# Replacements in an Antibody Fv Against Quinol Monooxygenase YgiN

The target is quinol monooxygenase YgiN from Microbulbifer. Every structure and binding effect described here is computed; none has been measured.

Target sequence: MDGYTVSVVFEANNDQVEEMEEVVKDVYLPSIRESGMREYRWYRSRQNPNTFLLFMTWDSQAAFQAHVNTPHIQKAEADFVSKGILVKPAPESYWQYIKP

Starting antibody Fv, with each chain numbered sequentially from its first residue: VH: QVQLVQSGAEVKKPGASVKVSCKASGYTFGDYAISWVRQAPGQGIEWMGWIDDGRGLKNYAQKVQGRVTMTTDRSTSTAYMDLRSLRSDDTAVYYCARDPFVLFPSPGYNDYDMVWGQGTTVTVSS VL: DVVMTQSPLSLPVTLGQPASISCRSSQSLLLSNGNNMLNWFQQRPGQSPRRLIYKASNRDSGVPDRFSGSGSGTDFTLKISRVEAEDVGFYYCMQTYLLSFTFGGGTKVEIK

In silico complex, binder last:
């Protein structure tokens, strides 16, 4: 099965890059331990130090939705807004595997 | 059949507080954010904040930060906007709206119509 | 905050003629997904605001096709192809690019 692949681009406030890094650390281990997790990788843009990419693959859409509802993700979302880490929406992109 | 019904007009003195209610019907309350805006007499529209009850998120305009609290009561499908330490320049019509805003928008079509409350006139005078 | 500047402030029009309203933002409203996070609202006299256009160019349901939105980045336009009497009122642009939304100052459309 190809899995359910989602990417999200986060743009942190200029003053909040370290706070964004702390969120990444706080969610990483709990997320890779979730049922149905296949891949969960964070990247930092080489061109823009404020920009982070999350690339993840789950067994199913339902597994991804369960991930979104975990306490560790809900806390991260609250921090994004209340602490001013994320100042604009972070669109989700959905991907299908292509084998050349 | 989505409807937002706001509480009635209020007259307040400077330094008091006002709490405007916004009762929603015709949809599942936690599924959408509620935005609050205001419009002073003869002026344009000013955004005050939004609250997303379903995700426990809220954000306030800097101009009213520290004086405003937005809350919800899911059992009555009602949103509230509480504005404290009122000044004469808080005199306005206050509107709530069901807002299709989402923090993590998907690429699919998810932009639902906005529905507005009828407005609540708040007059702050000495 | 993003500053939204509308022009003109007042727009007298003749029934049946086109009208055009400009909105300029202090920064790009283009998200990484390709969407321009700019809405247009109509407020008829004595009524609540009504969203006409979202994401710069998409009409809300029930909005007549004489209304159209265009533009990208920092420069946006609302057009009414043939003004009708019911189109009298105020028009506002609003950005939702940042989580702190901001409105333009408004444009009054009136029949001359």
């Amino acid at each position: 099965m190809d899995g359910y692949t989602v990417s999200v681009v986060f743009e942190a406030n200029n003053d909040q890059v370290e706070e964004m890094e702390e969120v990444v650390k706080d969610v990483y281990l709990p997320s890779i331990r979730e049922s149905g997790m296949r891949e969960y990788r964070w990247y930092r843009s080489r061109q823009n130090p404020n920009t982070f990419l999350l690339f993840m693959t789950w067994d199913s859409q339902a597994a991804f939705q369960a991930h979104v509802n975990t306490p560790h993700i809900q806390k991260a979302e609250a921090d994004f807004v209340s602490k001013g880490i994320l100042v604009k929406p972070a669109p989700e992109s959905y991907w299908q595997y292509i084998k050349p | 059949q989505v409807q937002l019904v706001q509480s009635g007009a209020e007259v307040k003195k400077p330094g008091a507080s006002v709490k405007v209610s916004c009762k929603a019907s015709g949809y599942t309350f936690g599924d959408y954010a509620i935005s609050w805006v205001r419009q002073a007499p003869g002026q344009g529209i000013e955004w005050m904040g939004w609250i997303d009850d379903g995700r426990g998120l809220k954000n306030y305009a800097q101009k009213v930060q520290g004086r405003v609290t937005m809350t919800t009561d899911r059992s009555t499908s009602t949103a509230y906007m509480d504005l404290r330490s009122l000044r004469s320049d808080d005199t306005a019509v206050y509107y709530c709206a069901r807002d299709p805003f989402v923090l993590f928008p998907s690429p699919g079509y998810n932009d639902y119509d906005m529905v507005w409350g009828q407005g609540t006139t708040v007059t702050v005078s000495s | 905050d993003v500053v939204m500047t509308q022009s003109p402030l007042s727009l007298p029009v003749t029934l049946g003629q086109p009208a055009s309203i400009s909105c300029r933002s202090s920064q790009s409203l283009l998200l990484s997904n390709g969407n321009n996070m700019l809405n247009w609202f109509q407020q008829r006299p004595g009524q609540s605001p009504r969203r006409l256009i979202y994401k710069a160019s998409n009409r809300d349901s029930g909005v007549p096709d004489r209304f159209s939105g265009s533009g990208s980045g920092t420069d946006f336009t609302l057009k009414i192809s043939r003004v009708e009497a019911e189109d009298v009122g105020f028009y506002y642009c609003m950005q939702t690019y940042l989580l702190s939304f901001t409105f333009g100052g408004g444009t009054k459309v009136e029949i001359k």

## 1. Heavy-chain Val102→Glu with light-chain Phe101→His

Heavy-chain Val102, in CDR-H3, lies at the edge of the interface, only lightly against target Pro89. Light-chain Phe101, in CDR-L3, has no lasting contact with the target.

Here is how the variant fares: it is predicted to bind the target far better than the parent. Both replacements carry forward. Glu102 remains only lightly against Pro89 and His101 stays clear of the target, while the neighboring heavy-chain Phe101 now packs against Pro89. That one added contact hardly explains so large a gain, and the two replacements cannot be separated.

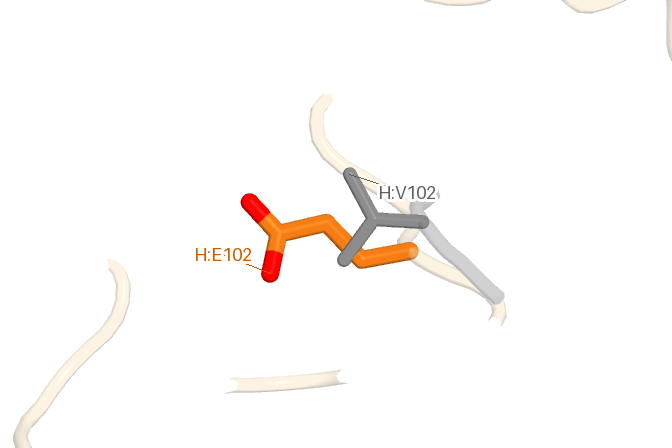
Heavy-chain Val102→Glu, with the old side chain in gray and the new one in orange; no target residue, which would be blue, is close enough to be drawn. Only one of the repeated predictions is pictured each time, with dashes for its possible hydrogen bonds; the text goes by what most predictions agree on, which may be fewer bonds.

## 2. Heavy-chain Arg55→Lys and Phe101→Ile with light-chain Ser32→Arg

In CDR-H2, Arg55 forms a salt bridge with target Glu77. In CDR-H3, Phe101 packs against Pro89. Light-chain Ser32, in CDR-L1, sits loosely near Val9, Glu11 and Pro91.

The combined change is predicted to hurt binding, so the parent stands. Light-chain Arg32 gains a salt bridge with target Glu11 and packs against Val9. Lys55, however, makes only slight contact around Glu77, and Ile101 loses its hold on Pro89. The new charge pair probably does not make up for these losses.

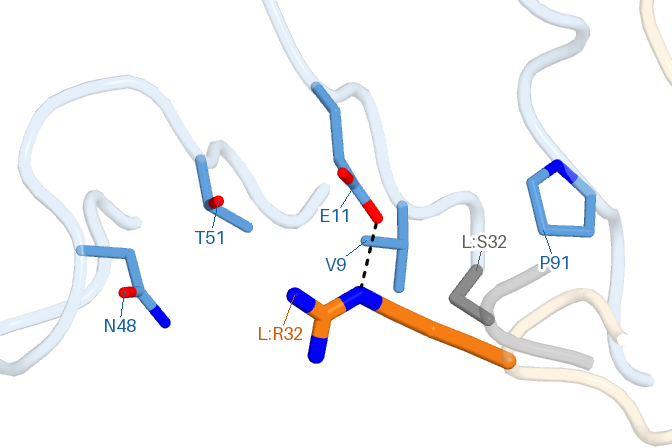
Light-chain Ser32→Arg near target residues Val9, Glu11 and Pro91.

## 3. Heavy-chain Pro105→Leu and Ser106→Thr with light-chain Leu31→Ile

Heavy-chain Pro105 packs against target Pro89 and Pro91, and its backbone hydrogen-bonds with the backbone of Glu92. Next to it, Ser106 rests on Tyr94. Light-chain Leu31, in CDR-L1, also packs against Pro89 and Pro91.

Re: this trio on the binder, the prediction is that it holds the target far more loosely. None of it is kept. The model finds no reliable placement for the variant, so there are no new contacts to interpret, and the fault cannot be assigned to one replacement.

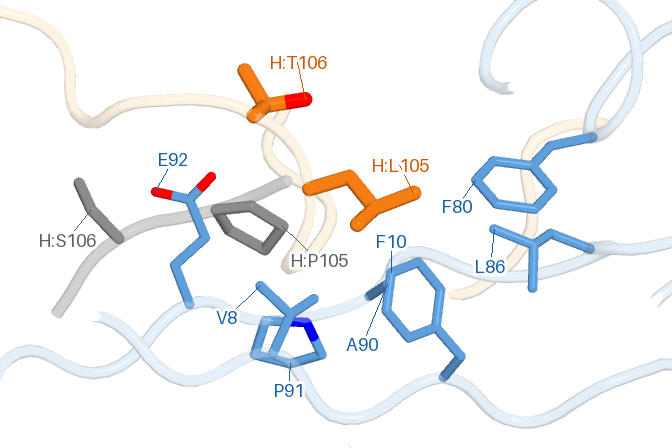
Heavy-chain Pro105→Leu and Ser106→Thr, laid onto the earlier pose near target residues Ala90, Pro91 and Glu92.

## 4. Light-chain Asn33→Pro and Leu99→Tyr

Asn33, in CDR-L1, packs against target Pro91. Leu99, in CDR-L3, pairs backbone to backbone with Val87 and packs against Val87, Lys88 and Pro89.

Relative to the parent, this pair is predicted to leave complex formation about unchanged, and it is not adopted. Pro33 loses Pro91. Tyr99 keeps the backbone pairing and extends its packing to Val81 and Leu86, as its larger side chain allows. Elsewhere, heavy-chain Phe101 loses Pro89 and Phe104 loses Phe80, while heavy-chain Trp50 gains Val81. Gains and losses plausibly offset each other.

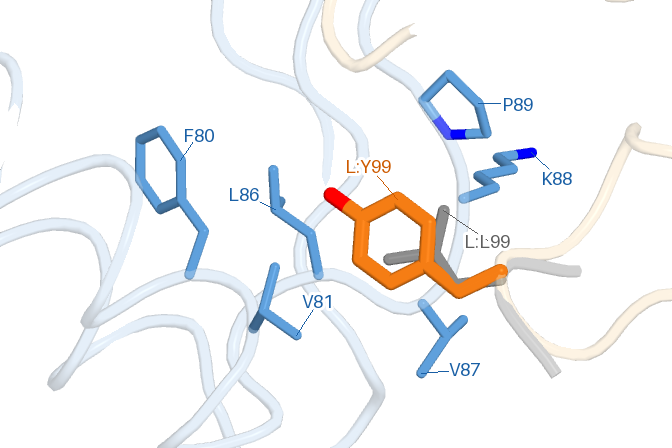
Light-chain Leu99→Tyr near target residues Val81, Leu86, Val87 and Lys88.

## 5. Heavy-chain Pro105→Thr with light-chain Leu99→Met

Both positions are as they were in the parent: Pro105 against target Pro89 and Pro91 with its backbone bond to Glu92, and Leu99 along Val87, Lys88 and Pro89.

Here is the outcome: the variant is predicted to bind the target far worse, and the parent remains. No trustworthy arrangement of the complex emerges, so the contacts cannot show which replacement matters more. Threonine is smaller and more polar than proline, which may suit the proline-lined surface less well.

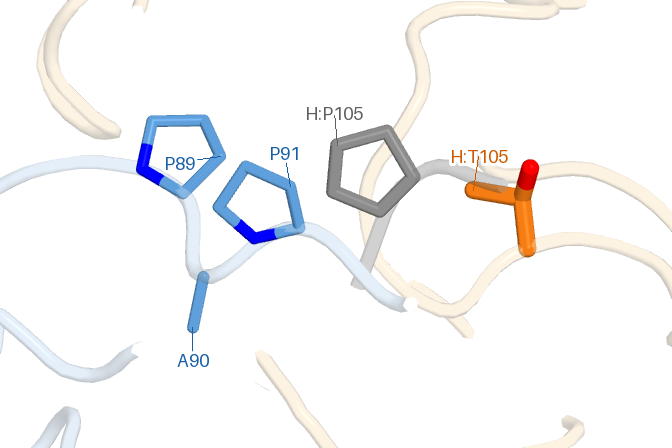
Heavy-chain Pro105→Thr, laid onto the earlier pose near target residues Pro89, Ala90 and Pro91.

## 6. Heavy-chain Gly108→Asp and Tyr109→Arg with light-chain Asn33→Asp

Gly108 and Tyr109, late in CDR-H3, make no lasting contact with the target. Light-chain Asn33 packs against target Pro91.

The three-part change is predicted to help binding, and all three replacements join the parent. Asp108 comes only lightly near Tyr94, Arg109 remains clear of the target, and Asp33 still packs against Pro91. Nearby, heavy-chain Phe104 adds Leu86 to its contacts, and Ser106 trades packing on Tyr94 for a hydrogen bond to it. These shifts may contribute, but no single replacement can be credited.

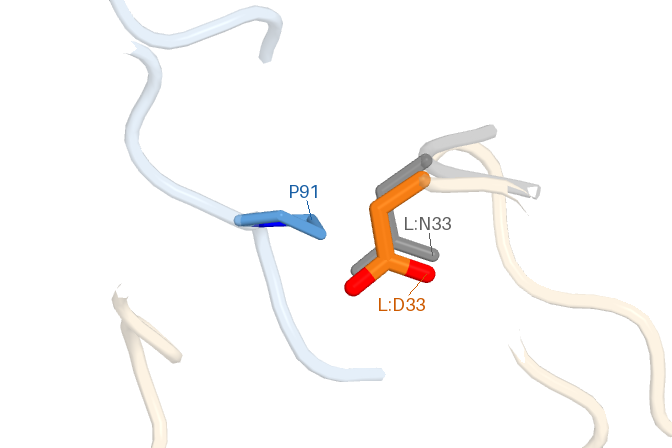
Light-chain Asn33→Asp near target residue Pro91.

## 7. Heavy-chain Pro107→Ile with light-chain Thr96→Trp

Heavy-chain Pro107, in CDR-H3, packs against target Tyr94. Light-chain Thr96, in CDR-L3, has slight contact with Pro89.

Re: this pair on the binder, it is expected to hold the target far more loosely, and the parent is retained. The computed complex is too uncertain to read. Tryptophan is much bulkier than threonine and may crowd its surroundings, though the proline replacement could equally be responsible.

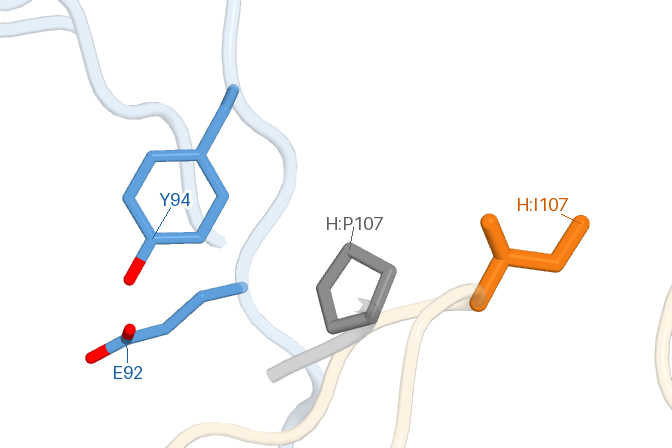
Heavy-chain Pro107→Ile, laid onto the earlier pose near target residues Glu92 and Tyr94.

## 8. Heavy-chain Arg55→Gly and Pro107→Gly

Arg55 packs against target Glu77 and forms a salt bridge with it. Pro107 packs against Tyr94.

Relative to the parent, this pair is predicted to strongly disfavor complex formation; neither glycine is kept. Both positions lose their target contacts. Further losses follow at heavy-chain Leu57, Asn59 and Phe104, which let go of Ala78, Val81 and Val8 respectively. Glycine has no side chain with which to replace either the charge or the packing, a likely reason for the drop.

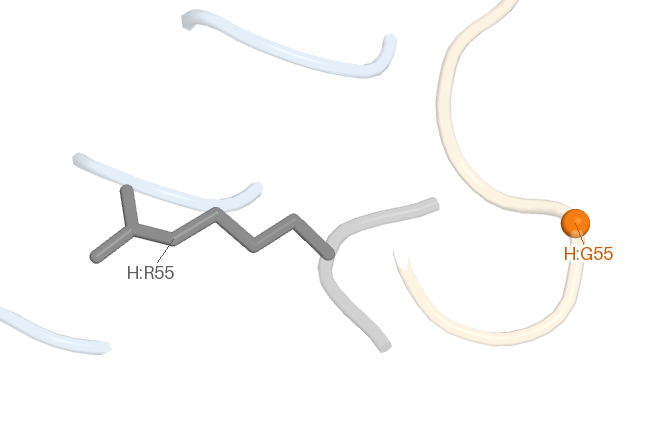
Heavy-chain Arg55→Gly, with the old binder laid onto the new pose; no target residue is close enough to be drawn.

## 9. Heavy-chain Leu57→Gly with light-chain Leu99→Lys

Heavy-chain Leu57, in CDR-H2, packs against target Glu77 and Ala78. Light-chain Leu99 pairs with the Val87 backbone and covers Val87, Lys88 and Pro89.

Here is the result: this variant is predicted to bind the target worse, leaving the parent in place. Gly57 only grazes Val81. Lys99 keeps the backbone pairing, and its side chain hydrogen-bonds to the backbone of Leu86, but it no longer packs against Lys88 or Pro89. Heavy-chain Phe104 also loses Val8 and Phe10. The added polar contact probably does not repay the lost packing.

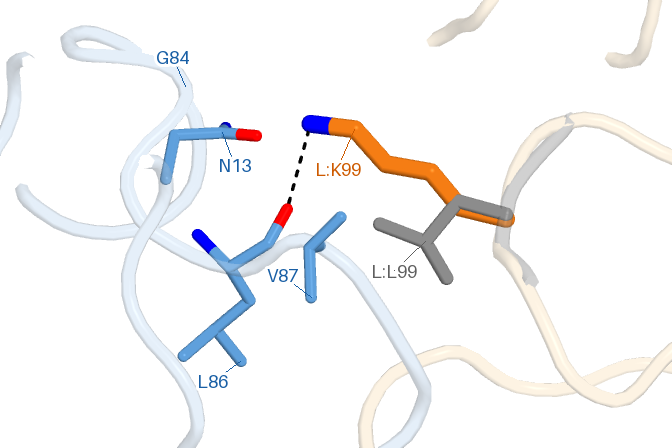
Light-chain Leu99→Lys, with the old binder laid onto the new pose near target residues Leu86 and Val87.

## 10. Light-chain Leu31→Lys and Leu99→Thr

Leu31 packs against target Pro89 and Pro91. Leu99 contributes its backbone bond with Val87 and its packing on Val87, Lys88 and Pro89.

The double change is predicted to hurt binding badly, and the parent is unchanged. The model does not settle on a dependable complex. Both replacements exchange a greasy side chain for a more polar one, which may weaken the fit to this largely nonpolar patch.

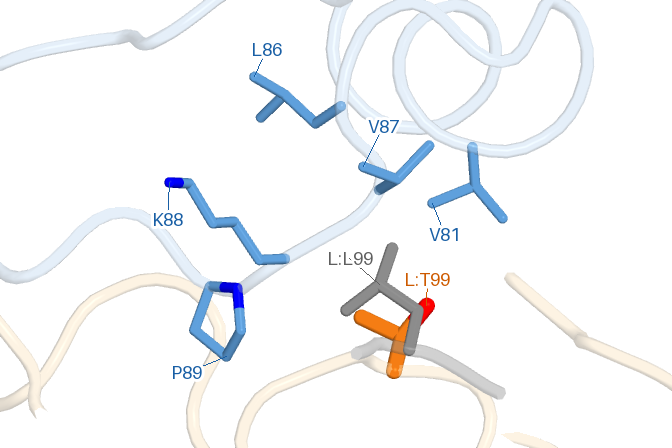
Light-chain Leu99→Thr, laid onto the earlier pose near target residues Leu86, Val87, Lys88 and Pro89.

## 11. Heavy-chain Arg55→Ile with light-chain Leu31→Ile

Arg55 holds target Glu77 through packing and a salt bridge. Light-chain Leu31 rests on Pro89 and Pro91.

Re: these two isoleucines on the binder, the model expects a far looser hold on the target, so neither is adopted. The predicted placement is again unreliable. Isoleucine carries no charge and cannot restore the salt bridge to Glu77, a probable part of the problem, although the Leu31 replacement is not isolated.

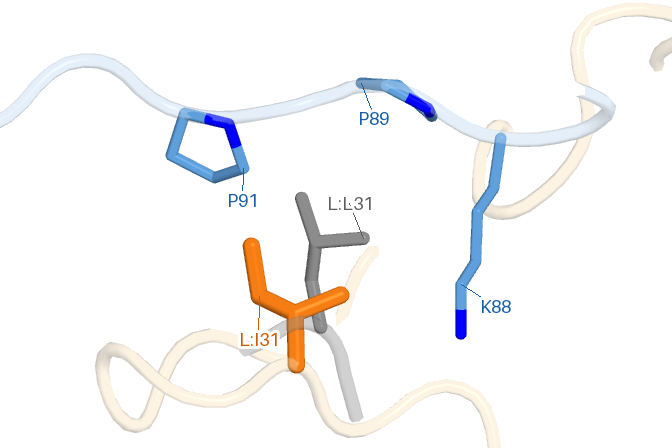
Light-chain Leu31→Ile, laid onto the earlier pose near target residues Lys88, Pro89 and Pro91.

## 12. Heavy-chain Phe104→Gln with light-chain Leu98→Asp

Phe104, in CDR-H3, is buried among target residues Val8, Phe10, Glu77, Phe80, Leu86, Ala90 and Glu92. Light-chain Leu98, in CDR-L3, packs against Val87.

Relative to the parent, the pair is predicted to disfavor complex formation by a large margin, and the parent stays. No interface can be read with confidence. Polar glutamine and charged aspartate are both likely poor substitutes for side chains that face mostly nonpolar neighbors.

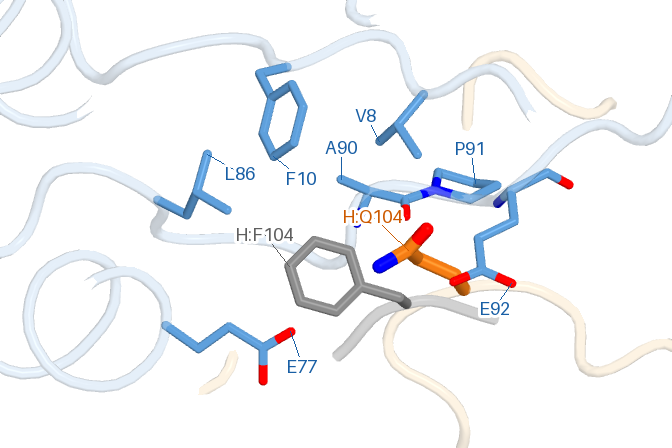
Heavy-chain Phe104→Gln, laid onto the earlier pose near target residues Val8, Phe10, Leu86 and Ala90.

## 13. Light-chain Leu31→Asp, Asp33→Ser and Tyr97→Ala

Leu31 packs against target Pro89 and Pro91, and Asp33 against Pro91. Tyr97, in CDR-L3, packs against Lys88 and hydrogen-bonds to it.

Here is how this variant compares: it is predicted to bind the target about as well as the parent, which is kept. Asp31 only skims Pro91, Ser33 still packs there, and Ala97 lies lightly by Lys88 and Pro89. Light-chain Leu98 moves its packing from Val87 to Lys88. The contacts do not explain why so much lost packing costs so little.

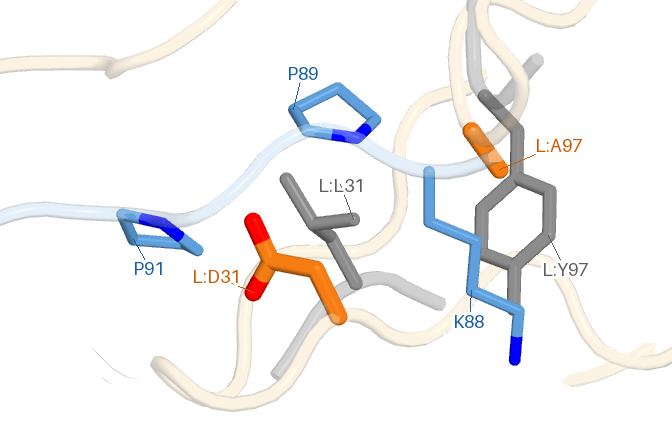
Light-chain Leu31→Asp and Tyr97→Ala near target residues Lys88, Pro89 and Pro91.

## 14. Heavy-chain Asn59→Asp and Phe104→Asn with light-chain Leu99→Phe

Heavy-chain Asn59, in CDR-H2, packs against target Val81. Phe104 fills its mostly nonpolar pocket, and light-chain Leu99 lines Val87, Lys88 and Pro89.

The triple change is predicted to hurt binding severely, and nothing is carried forward. The complex is not modelled reliably enough to trace contacts. Asparagine is smaller and more polar than phenylalanine, so an emptied pocket at position 104 is a reasonable suspect, though not an isolated one.

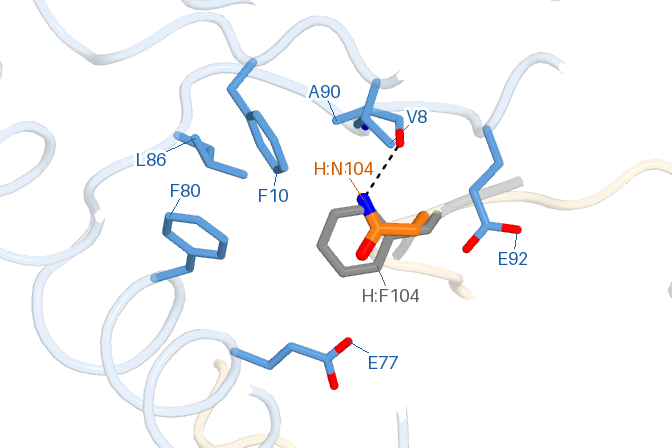
Heavy-chain Phe104→Asn near target residues Val8, Phe10, Phe80 and Leu86.

## 15. Heavy-chain Arg55→Tyr and Pro105→Ile

Arg55 makes its salt bridge with target Glu77, and Pro105 packs against Pro89 and Pro91 while its backbone bonds with Glu92.

Re: this pair on the binder, it is predicted to hold the target much more loosely, and the parent persists. Tyr55 touches Glu77 only slightly. Ile105 keeps Pro89 and has backbone bonds with both Ala90 and Glu92, but loses Pro91. Heavy-chain Phe101, Phe104 and Ser106 also drop contacts with Pro89, Leu86 and Tyr94. Loss of the charge pair likely contributes, since tyrosine is uncharged.

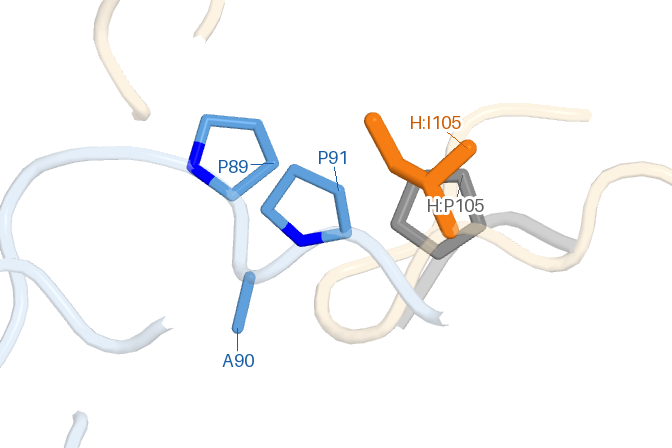
Heavy-chain Pro105→Ile near target residues Pro89, Ala90 and Pro91.

## 16. Heavy-chain Asn59→Ile with light-chain Asp33→Trp

Heavy-chain Asn59 packs against target Val81, and light-chain Asp33 against Pro91.

Relative to the parent, the pair is predicted to disfavor complex formation, so it is set aside. Ile59 still packs against Val81, but Trp33 leaves Pro91 and hydrogen-bonds to Ser93 instead. Heavy-chain Phe104 loses Leu86, and light-chain Leu98 loses Val87. The bulk of tryptophan may disturb the neighboring fit.

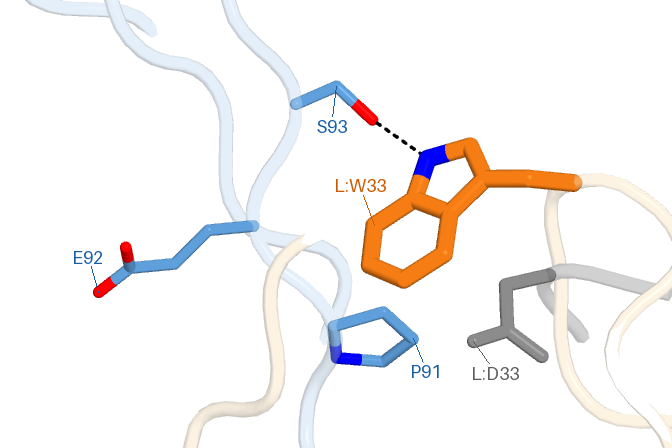
Light-chain Asp33→Trp near target residues Pro91, Glu92 and Ser93.

## Final design

The best design is the parent established by variant 6. It carries heavy-chain Val102→Glu, Gly108→Asp and Tyr109→Arg, and light-chain Phe101→His and Asn33→Asp. It is predicted to bind far better than the starting Fv.

Final antibody Fv, heavy and light chains: VH: QVQLVQSGAEVKKPGASVKVSCKASGYTFGDYAISWVRQAPGQGIEWMGWIDDGRGLKNYAQKVQGRVTMTTDRSTSTAYMDLRSLRSDDTAVYYCARDPFELFPSPDRNDYDMVWGQGTTVTVSS VL: DVVMTQSPLSLPVTLGQPASISCRSSQSLLLSDGNNMLNWFQQRPGQSPRRLIYKASNRDSGVPDRFSGSGSGTDFTLKISRVEAEDVGFYYCMQTYLLSHTFGGGTKVEIK

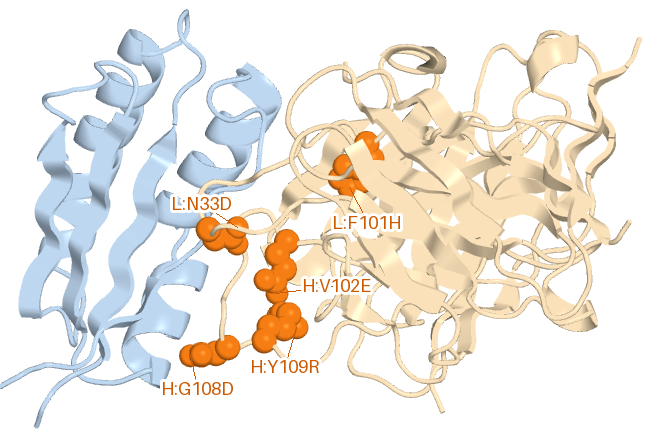
The whole final complex, with the target in pale blue, the binder in pale orange, and side chains that differ from the start as orange spheres.

## What this target wants from a binder

The predictions favor a heavy chain that carries most of the interface. Position 104 calls for a large aromatic side chain in the pocket formed by target Val8, Phe10, Phe80 and Leu86; both polar replacements there coincide with large predicted losses. Position 55 favors arginine, paired with target Glu77. Lysine, glycine, isoleucine and tyrosine all accompany weaker predicted binding. Prolines at 105 and 107 suit the surface around Pro89, Pro91 and Tyr94, and every replacement tried at either accompanies a large loss. All these changes came in combinations, so the separate effects remain uncertain.

On the light chain, position 99 favors a side chain that packs beside Val87 while its backbone pairs with that residue. Leucine serves well and tyrosine appears tolerated, whereas methionine, threonine, phenylalanine and lysine appear only in weaker variants. Position 31 is less clear: leucine packs well, and isoleucine and lysine accompany large losses, yet aspartate appears in a variant that holds level. Positions 33 and 97 seem more forgiving, although tryptophan at 33 is best avoided.

The largest predicted gain comes with changes at the rim that make little direct contact, so edge positions deserve exploration while the central contacts are preserved.